# Mutating a nanobody against a GNAT family protein from Bacteroidota

The target, a GNAT family protein from Bacteroidota: MNLEGRTTRLRALEPGDIDLMYAWENDTAVWSVSGTLAPFSRHTLERFIQEQQFDIFQTRQQRLVIETLGGIPVGALDFFELDPINRRAGIGILIHDDALRGKGYASDAVETACRYAREVLNLHQLWCNVGSDNAPSRRLFAKAGFAEVGVKRDWLWRPGGYGDEILLQKILG

The starting nanobody, numbered sequentially along its chain: QLQLVESGGGLVQAGGSMRLSCAASRNVNWFISGWHRQAPGKQRELVAKILGDATRYADSVKGRFTISRDNTKNTVYLQMNSLKVEDTAVYYCAALDLVTNRTYWGQGTQVTVSS

In silico complex, binder last:
């Protein structure tokens, strides 16, 4: 299927993900301290998920869960700033836990997203922005066939000075 | 990679107001965004968090601080009113990705409330 790769698949968020989201918020002491700051309830999370079920062509953005073929969530892949007139969208990817890096999940997910974008979303191209010092992401997108097409100088302020942001692009056909 | 950059901190007199901003390098709509603070010699504490339209506040700041966001600018705000000396701390922006169970942190911005 357009959403299955070699080691991962891309899927929409589902009501079943609420159990994991609730557990993760409550398991992290940073976000739910000592009873002075209440966690978001299951019903709050459920309403949030339901409010995000709009069509990508309406919302111009979509978050997909990256999971292993065995059903374990390992990250998220997002389309944003969808432009159906010019047939393009931005793409971003986040992988859960550094221990999961190096297993090819991100690469497989990007390849699947490119196929989905061309075949289902009817997009001509994808683009992404990567900090110039983010070598892993630059390699990831280069391996997936993205070209570095521009540099936005002093785009990212951070301690120690400004950094550049690289625009990458892949023409899908 | 998600980058968070705080701004807006500084020196303010007690009773005054200040707004902190947290610029994200991408859309954080699927994240719990929050503000934490760490006073000298104390543990870092969460003071406010937001997901969608839902907000939560620590008792010590309830009624004085307001968290909000502007998705068009990928920015989360903390409006701090009626500031007290005990609000003096380094304030950190944070975002929890509910899909990857990862928390991302900014570098922090100093807020100093003087009498």
């Amino acid at each position: 299927m357009n959403l299955e790769g070699r080691t991962t698949r891309l899927r929409a968020l589902e009501p079943g993900d609420i159990d994991l989201m609730y557990a993760w918020e409550n398991d992290t002491a940073v976000w739910s301290v000592s009873g002075t700051l209440a966690p978001f309830s299951r019903h709050t999370l459920e309403r949030f998920i339901q409010e995000q079920q709009f069509d990508i062509f309406q919302t111009r953005q979509q978050r997909l869960v990256i999971e292993t073929l065995g059903g374990i969530p390992v990250g998220a892949l997002d389309f944003f700033e969808l432009d159906p007139i010019n047939r393009r969208a931005g793409i971003g990817i986040l992988i859960h836990d550094d221990a999961l890096r190096g297993k090819g999940y991100a690469s497989d997910a990007v390849e699947t997203a490119c196929r989905y974008a061309r075949e289902v979303l009817n997009l001509h191209q994808l683009w992404c922005n990567v900090g110039s010092d983010n070598a892993p992401s630059r390699r990831l997108f280069a391996k997936a066939g993205f070209a570095e097409v521009g540099v936005k100088r002093d785009w990212l302020w951070r301690p120690g000075g400004y950094g550049d942001e690289i625009l990458l692009q892949k023409i899908l056909g | 990679q998600l980058q968070l950059v705080e701004s807006g901190g500084g020196l303010v007199q007690a009773g005054g107001s200040m707004r902190l901003s947290c610029a994200a390098s991408r859309n954080v709509n699927w994240f719990i965004s929050g503000w934490h603070r760490q006073a000298p010699g104390k543990q870092r504490e969460l003071v406010a968090k937001i997901l969608g339209d839902a907000t939560r506040y620590a008792d010590s700041v309830k009624g004085r601080f307001t968290i909000s966001r502007d998705n068009t600018k990928n920015t989360v705000y903390l409006q701090m009113n009626s500031l007290k000396v005990e609000d003096t701390a380094v304030y950190y922006c944070a975002a929890l990705d509910l899909v990857t169970n990862r928390t991302y942190w900014g570098q922090g911005t100093q807020v100093t409330v003087s009498s």

All structures and binding effects here are predictions, not measurements, and may be mistaken.

## V to L at position 99, T to I at 100, N to G at 101

These CDR3 mutations were predicted to stabilize the complex greatly. Binder L99 kept target L13 and R63, exchanged A76 for V65, and added a backbone hydrogen bond to W24. Binder I100 extended beyond target L94 to G75, A76 and H96, while G101 mostly withdrew from target W24. Larger hydrophobic side chains probably filled this surface better, although no mutation could be credited alone. The variant became the working design.

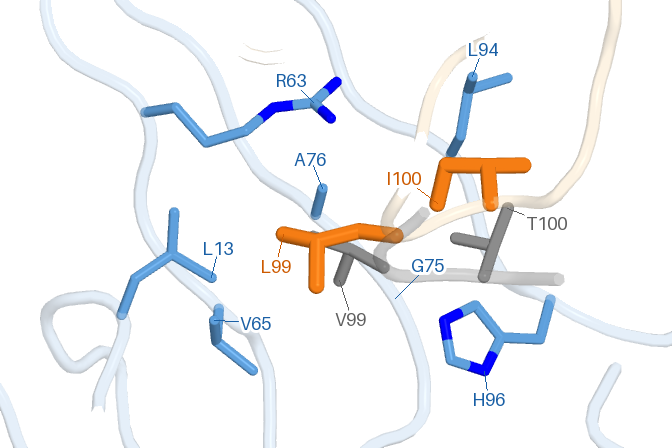
V to L at position 99 and T to I at 100 (old side chains gray, new orange), with target L13, V65, L94 and H96 in blue. Here and below, any dashes link polar atoms that lie close in one sampled model; a bond that most other predictions lack is treated as absent in the text.

## I to F at position 50, G to F at 101

Phenylalanines in CDR2 and CDR3 made a much poorer predicted binder, with no reliable placement. Binder I50 and G101 had only grazed target F40 and W24, respectively. Either ring may have lacked room, and neither was kept.

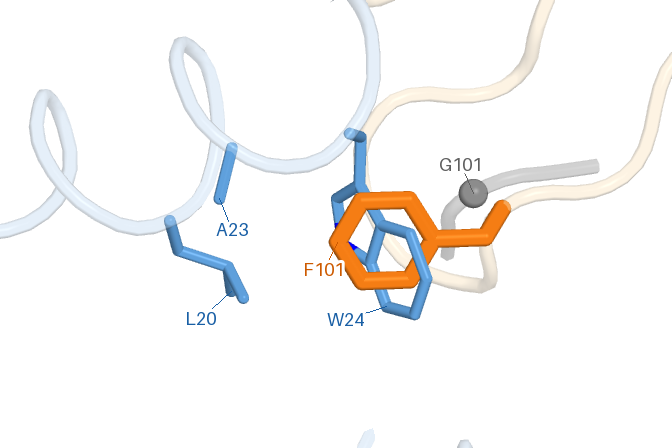
G to F at position 101, overlaid on the earlier pose near target L20, A23 and W24.

## I to V at position 32, G to N at 101

The modelled interaction got weaker with this CDR1 mutation and CDR3 reversion. The shorter binder V32 held target W31 and F40 but lost E25. Binder N101 regained target W24, yet contacts with target T36 and L37 disappeared elsewhere. Glycine may have allowed a better loop shape, and the working design stood.

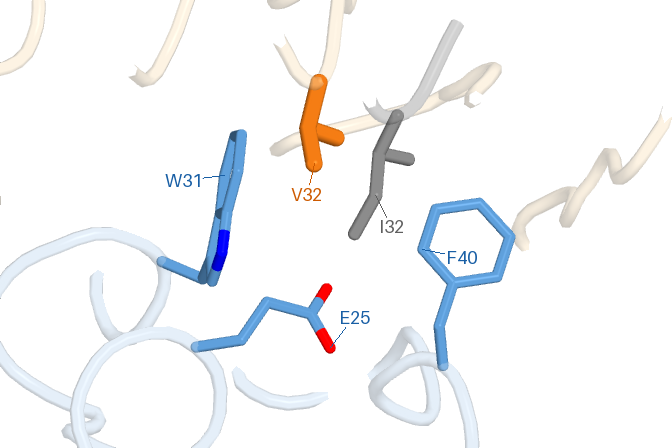
I to V at position 32, beside target E25, W31 and F40.

## N to T at position 27, A to I at 54, Y to R at 104

The predicted effect of mutating all three CDRs was strongly negative. Previously, binder N27 had rested against target Q61 and A54 against target F40, while Y104 skimmed target L94. Without a dependable structure for this discarded variant, the cause remained unclear.

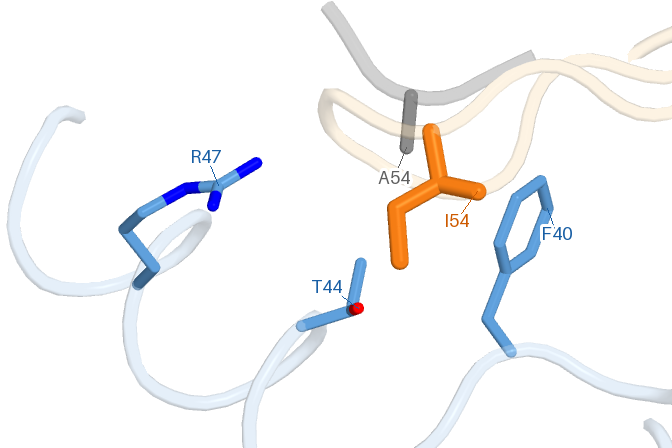
A to I at position 54, overlaid on the earlier pose near target F40, T44 and R47.

## R to Q at position 26, I to V at 50, G to D at 101

This variant, also spanning the CDRs, was a poorer predicted binder and was dropped. Neutral Q26 lost the binder's salt bridge to target D78, and binder D101 met target W24 but lay near the similarly charged D27. Both charge changes plausibly hurt. Position 50 stayed in marginal contact with target F40.

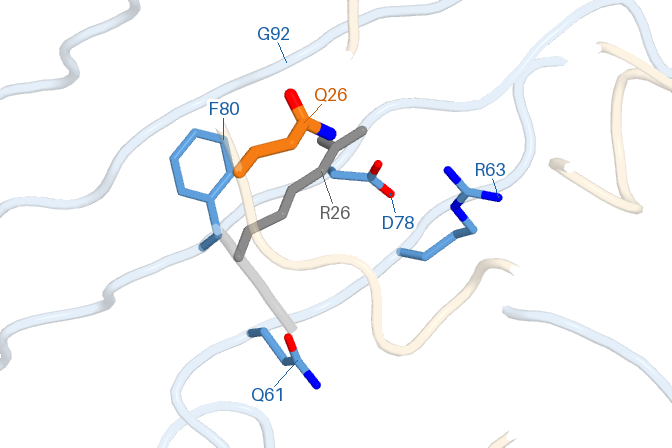
R to Q at position 26, near target R63, D78 and F80.

## I to V at position 32, L to E at 96

These CDR1 and CDR3 mutations were predicted to destabilize the complex severely, leaving no trustworthy arrangement. Binder I32 and L96 had both lain against target E25 and W31. Glutamate would put a negative charge beside an acid and an aromatic ring, a likely mismatch. The working design was unchanged.

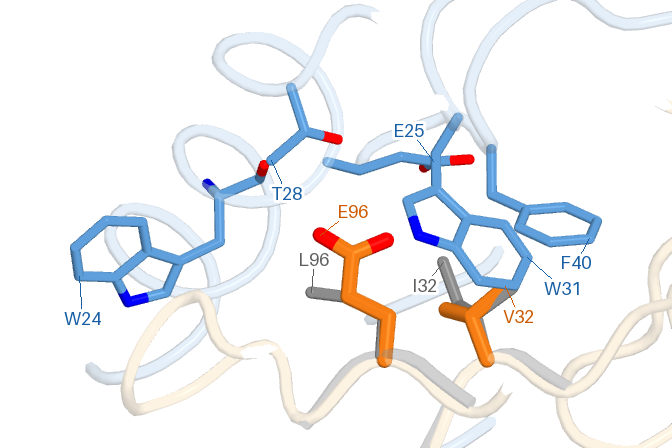
L to E at position 96 and I to V at 32, overlaid on the earlier pose near target E25, W31 and F40.

## K to F at position 49, D to H at 97, T to L at 103

A far poorer predicted binder resulted from these CDR2 and CDR3 mutations, and it was set aside without a credible placement. Binder K49 had formed a salt bridge with target E25 and hydrogen bonds to the backbone of W31, L37 and A38. Binder D97 had paired with target R63, and T103 had hydrogen-bonded to target W31. The replacements probably could not sustain this polar network.

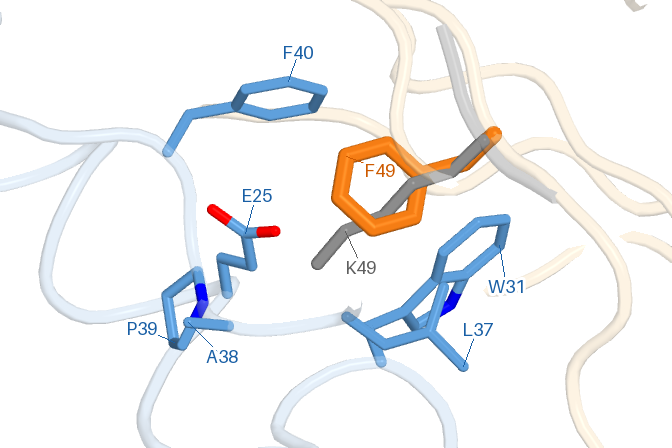
K to F at position 49, overlaid on the earlier pose near target E25, W31, L37 and A38.

## S to N at position 33, G to S at 52

The modelled interaction got stronger with this pair. In CDR2, binder G52 had only brushed target F48, whereas S52 hydrogen-bonded to target E51. An unfavorable approach between binder D53 and that glutamate also disappeared. In CDR1, position 33 still scarcely reached target W31, so serine seemed the likelier contributor, though it was not tested alone. Both mutations entered the working design.

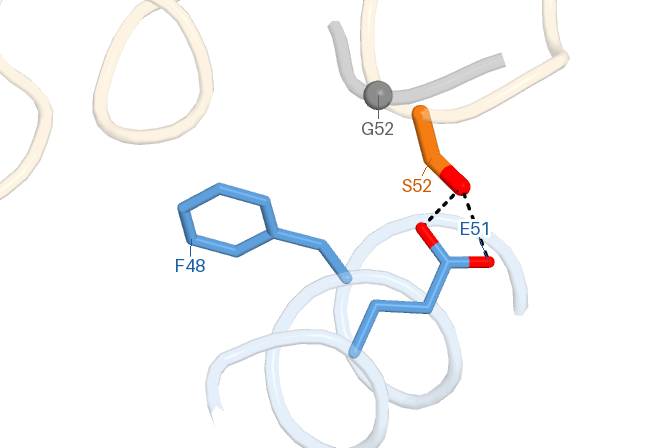
G to S at position 52, beside target F48 and E51.

## I to V at position 32, L to F at 98, I to T at 100

Together, these CDR1 and CDR3 mutations had a negative predicted effect and were not retained. Binder T100 kept target G75 but lost A76, L94 and H96, and binder V32 held only target W31. The ring at position 98 met target M21, just as leucine had. Reduced hydrophobic packing was a plausible cause.

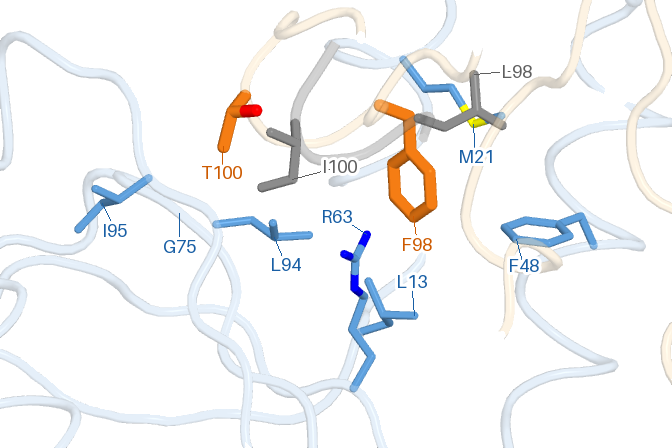
I to T at position 100 and L to F at 98, near target M21, G75 and L94.

## I to V at position 32, I to F at 100

Predicted binding was essentially unchanged by this pair. In a shifted pose, binder F100 kept target G75 and H96 and traded A76 and L94 for P73 and V74. Binder V32 again lost target E25. Gains and losses may have cancelled, and the working design stayed as it was.

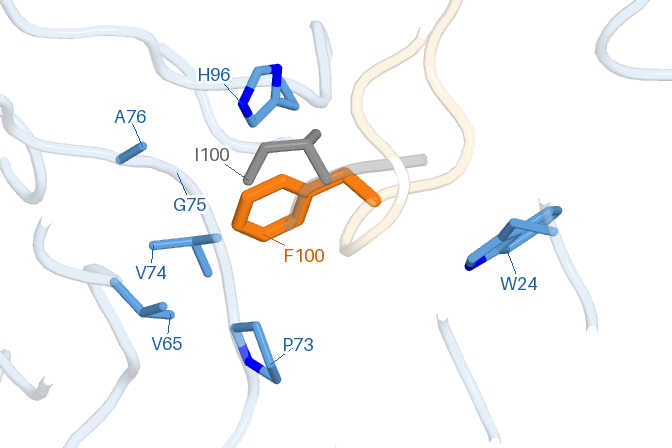
I to F at position 100, with the old binder overlaid on the new pose near target P73, V74, G75 and H96.

## W to F at position 30, I to V at 32

These CDR1 mutations gave a better predicted binder. Where binder W30 had leaned on target R63, F30 also reached Q52, Q61, Q62 and D78, suggesting that the smaller ring fitted more closely. Binder V32 gave up target E25, which binder L98 now contacted. Valine had accompanied no earlier gain, so phenylalanine was the more plausible cause, though unproven. Both were carried forward.

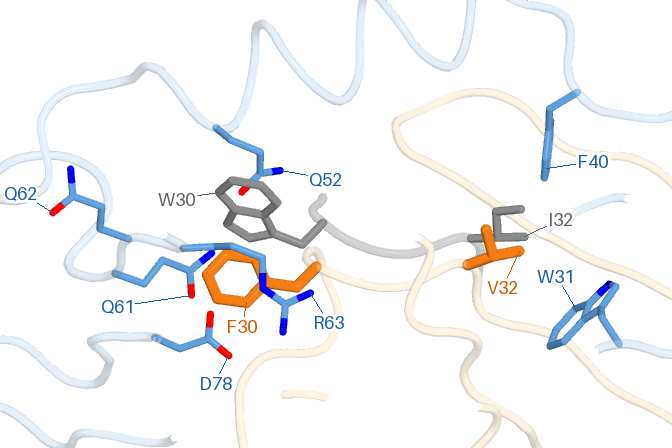
W to F at position 30 and I to V at 32, with target W31, F40, Q52, Q61 and R63.

## F to W at position 30, A to V at 54, L to R at 98

The modelled interaction became much weaker with a mutation in each CDR, and the nanobody sat differently. Binder W30 moved from the target's Q61 to R63 strand onto the helix bearing T44 and F48. Binder V54 lost target F40, and R98 left target M21 and E25 for A38 and F40. A charge at a hydrophobic position, or added bulk, may have disfavored the earlier arrangement. None was kept.

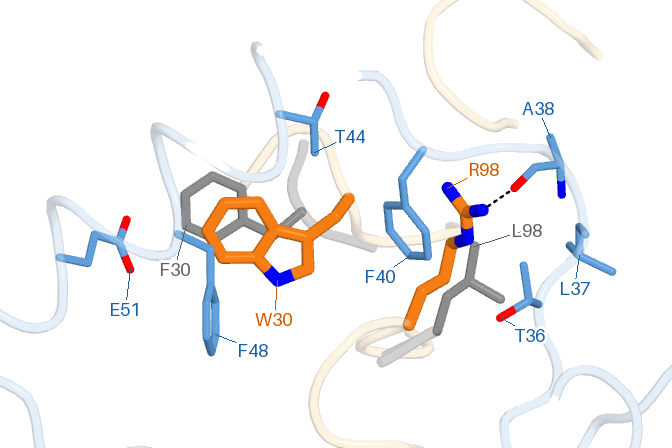
F to W at position 30 and L to R at 98, with the old binder overlaid on the new pose near target A38, F40, T44 and F48.

## N to T at position 33, I to T at 100

Threonines in CDR1 and CDR3 had a large negative predicted effect and were discarded. Position 33 remained at the fringe of target W31. Binder T100 lost target A76 and L94, along with the backbone hydrogen bond to H96. This again suggested that position 100 needed a larger nonpolar side chain, although T33 may have contributed.

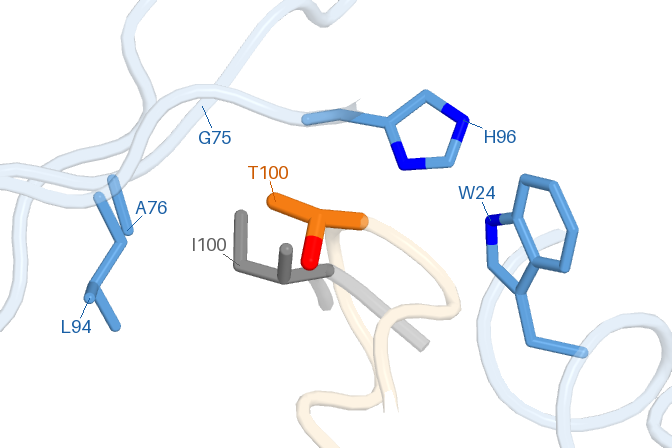
I to T at position 100, beside target G75, A76, L94 and H96.

## F to T at position 30, G to I at 34

This CDR1 pair was predicted to destabilize the complex. Of the ring's target partners, binder T30 retained only R63. Binder G34 had lightly touched target W31, but I34 made no lasting contact, and binder V32 and A94 lost that tryptophan too. Bulk at position 34 may have disturbed their packing. The working design stood.

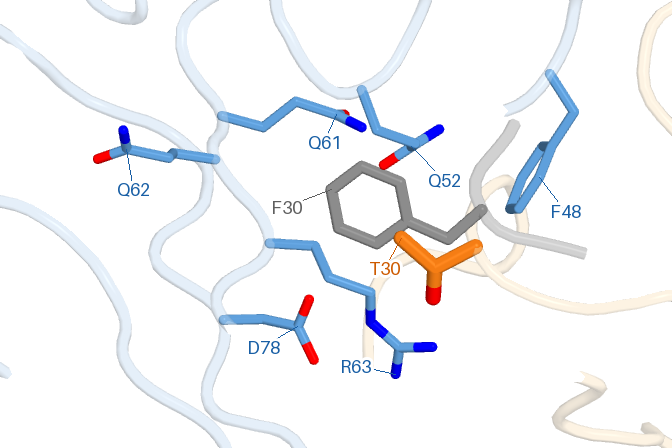
F to T at position 30, near target Q52, Q61, R63 and D78.

## G to Y at position 34, T to K at 103

Enlarging these CDR1 and CDR3 residues weakened the modelled interaction, and neither mutation was kept. Binder Y34 only skimmed target E25 and T28. Binder K103 lost threonine's contact with target W31 and its hydrogen bond to the V30 backbone. Binder V32, L46 and A94 also parted from target W31, again consistent with crowding.

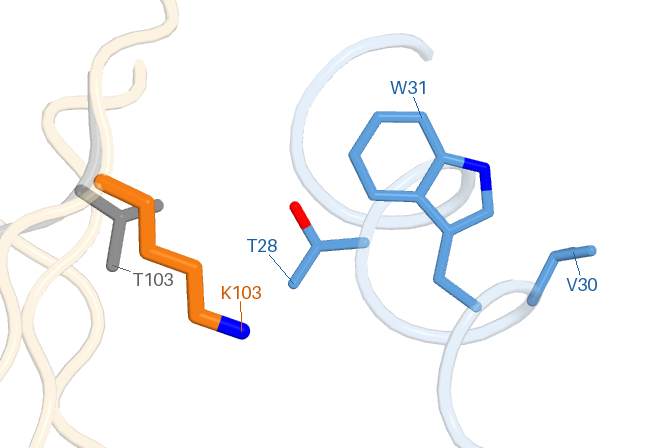
T to K at position 103, near target T28, V30 and W31.

## What the predictions favored

The best design carried F30, V32, N33, S52, L99, I100 and G101. It was a far better predicted binder than the starting nanobody, with an interface modelled at moderate confidence.

Its sequence: QLQLVESGGGLVQAGGSMRLSCAASRNVNFFVNGWHRQAPGKQRELVAKILSDATRYADSVKGRFTISRDNTKNTVYLQMNSLKVEDTAVYYCAALDLLIGRTYWGQGTQVTVSS

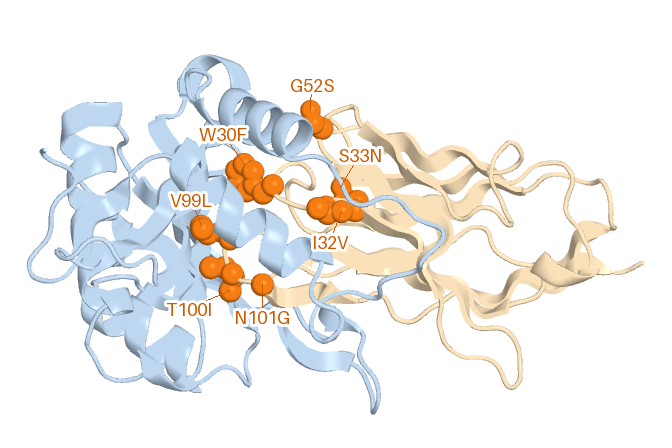
The final complex, with the target pale blue, the binder pale orange and the mutated side chains as orange spheres.

Because mutations came in groups, individual preferences remained inferences. The predictions favored a hydrophobic CDR3, with L98 against target M21, L99 against target V65, and I100 against target A76 and L94, followed by glycine. Phenylalanine appeared tolerable at position 100 and preferred at 30, beside target Q61 to R63. Nonpolar binder V32, L46, A94 and L96 surrounded target W31, with G34 apparently leaving room.

The favored polar anchors were salt bridges from binder R26, K49 and D97 to target D78, E25 and R63, respectively, and hydrogen bonds from binder S52 and T103 to target E51 and V30. The predictions argued against removing these anchors, and against acids at binder positions 96 or 101, arginine at 98, threonine at 30 or 100, and bulk at 34 or 101.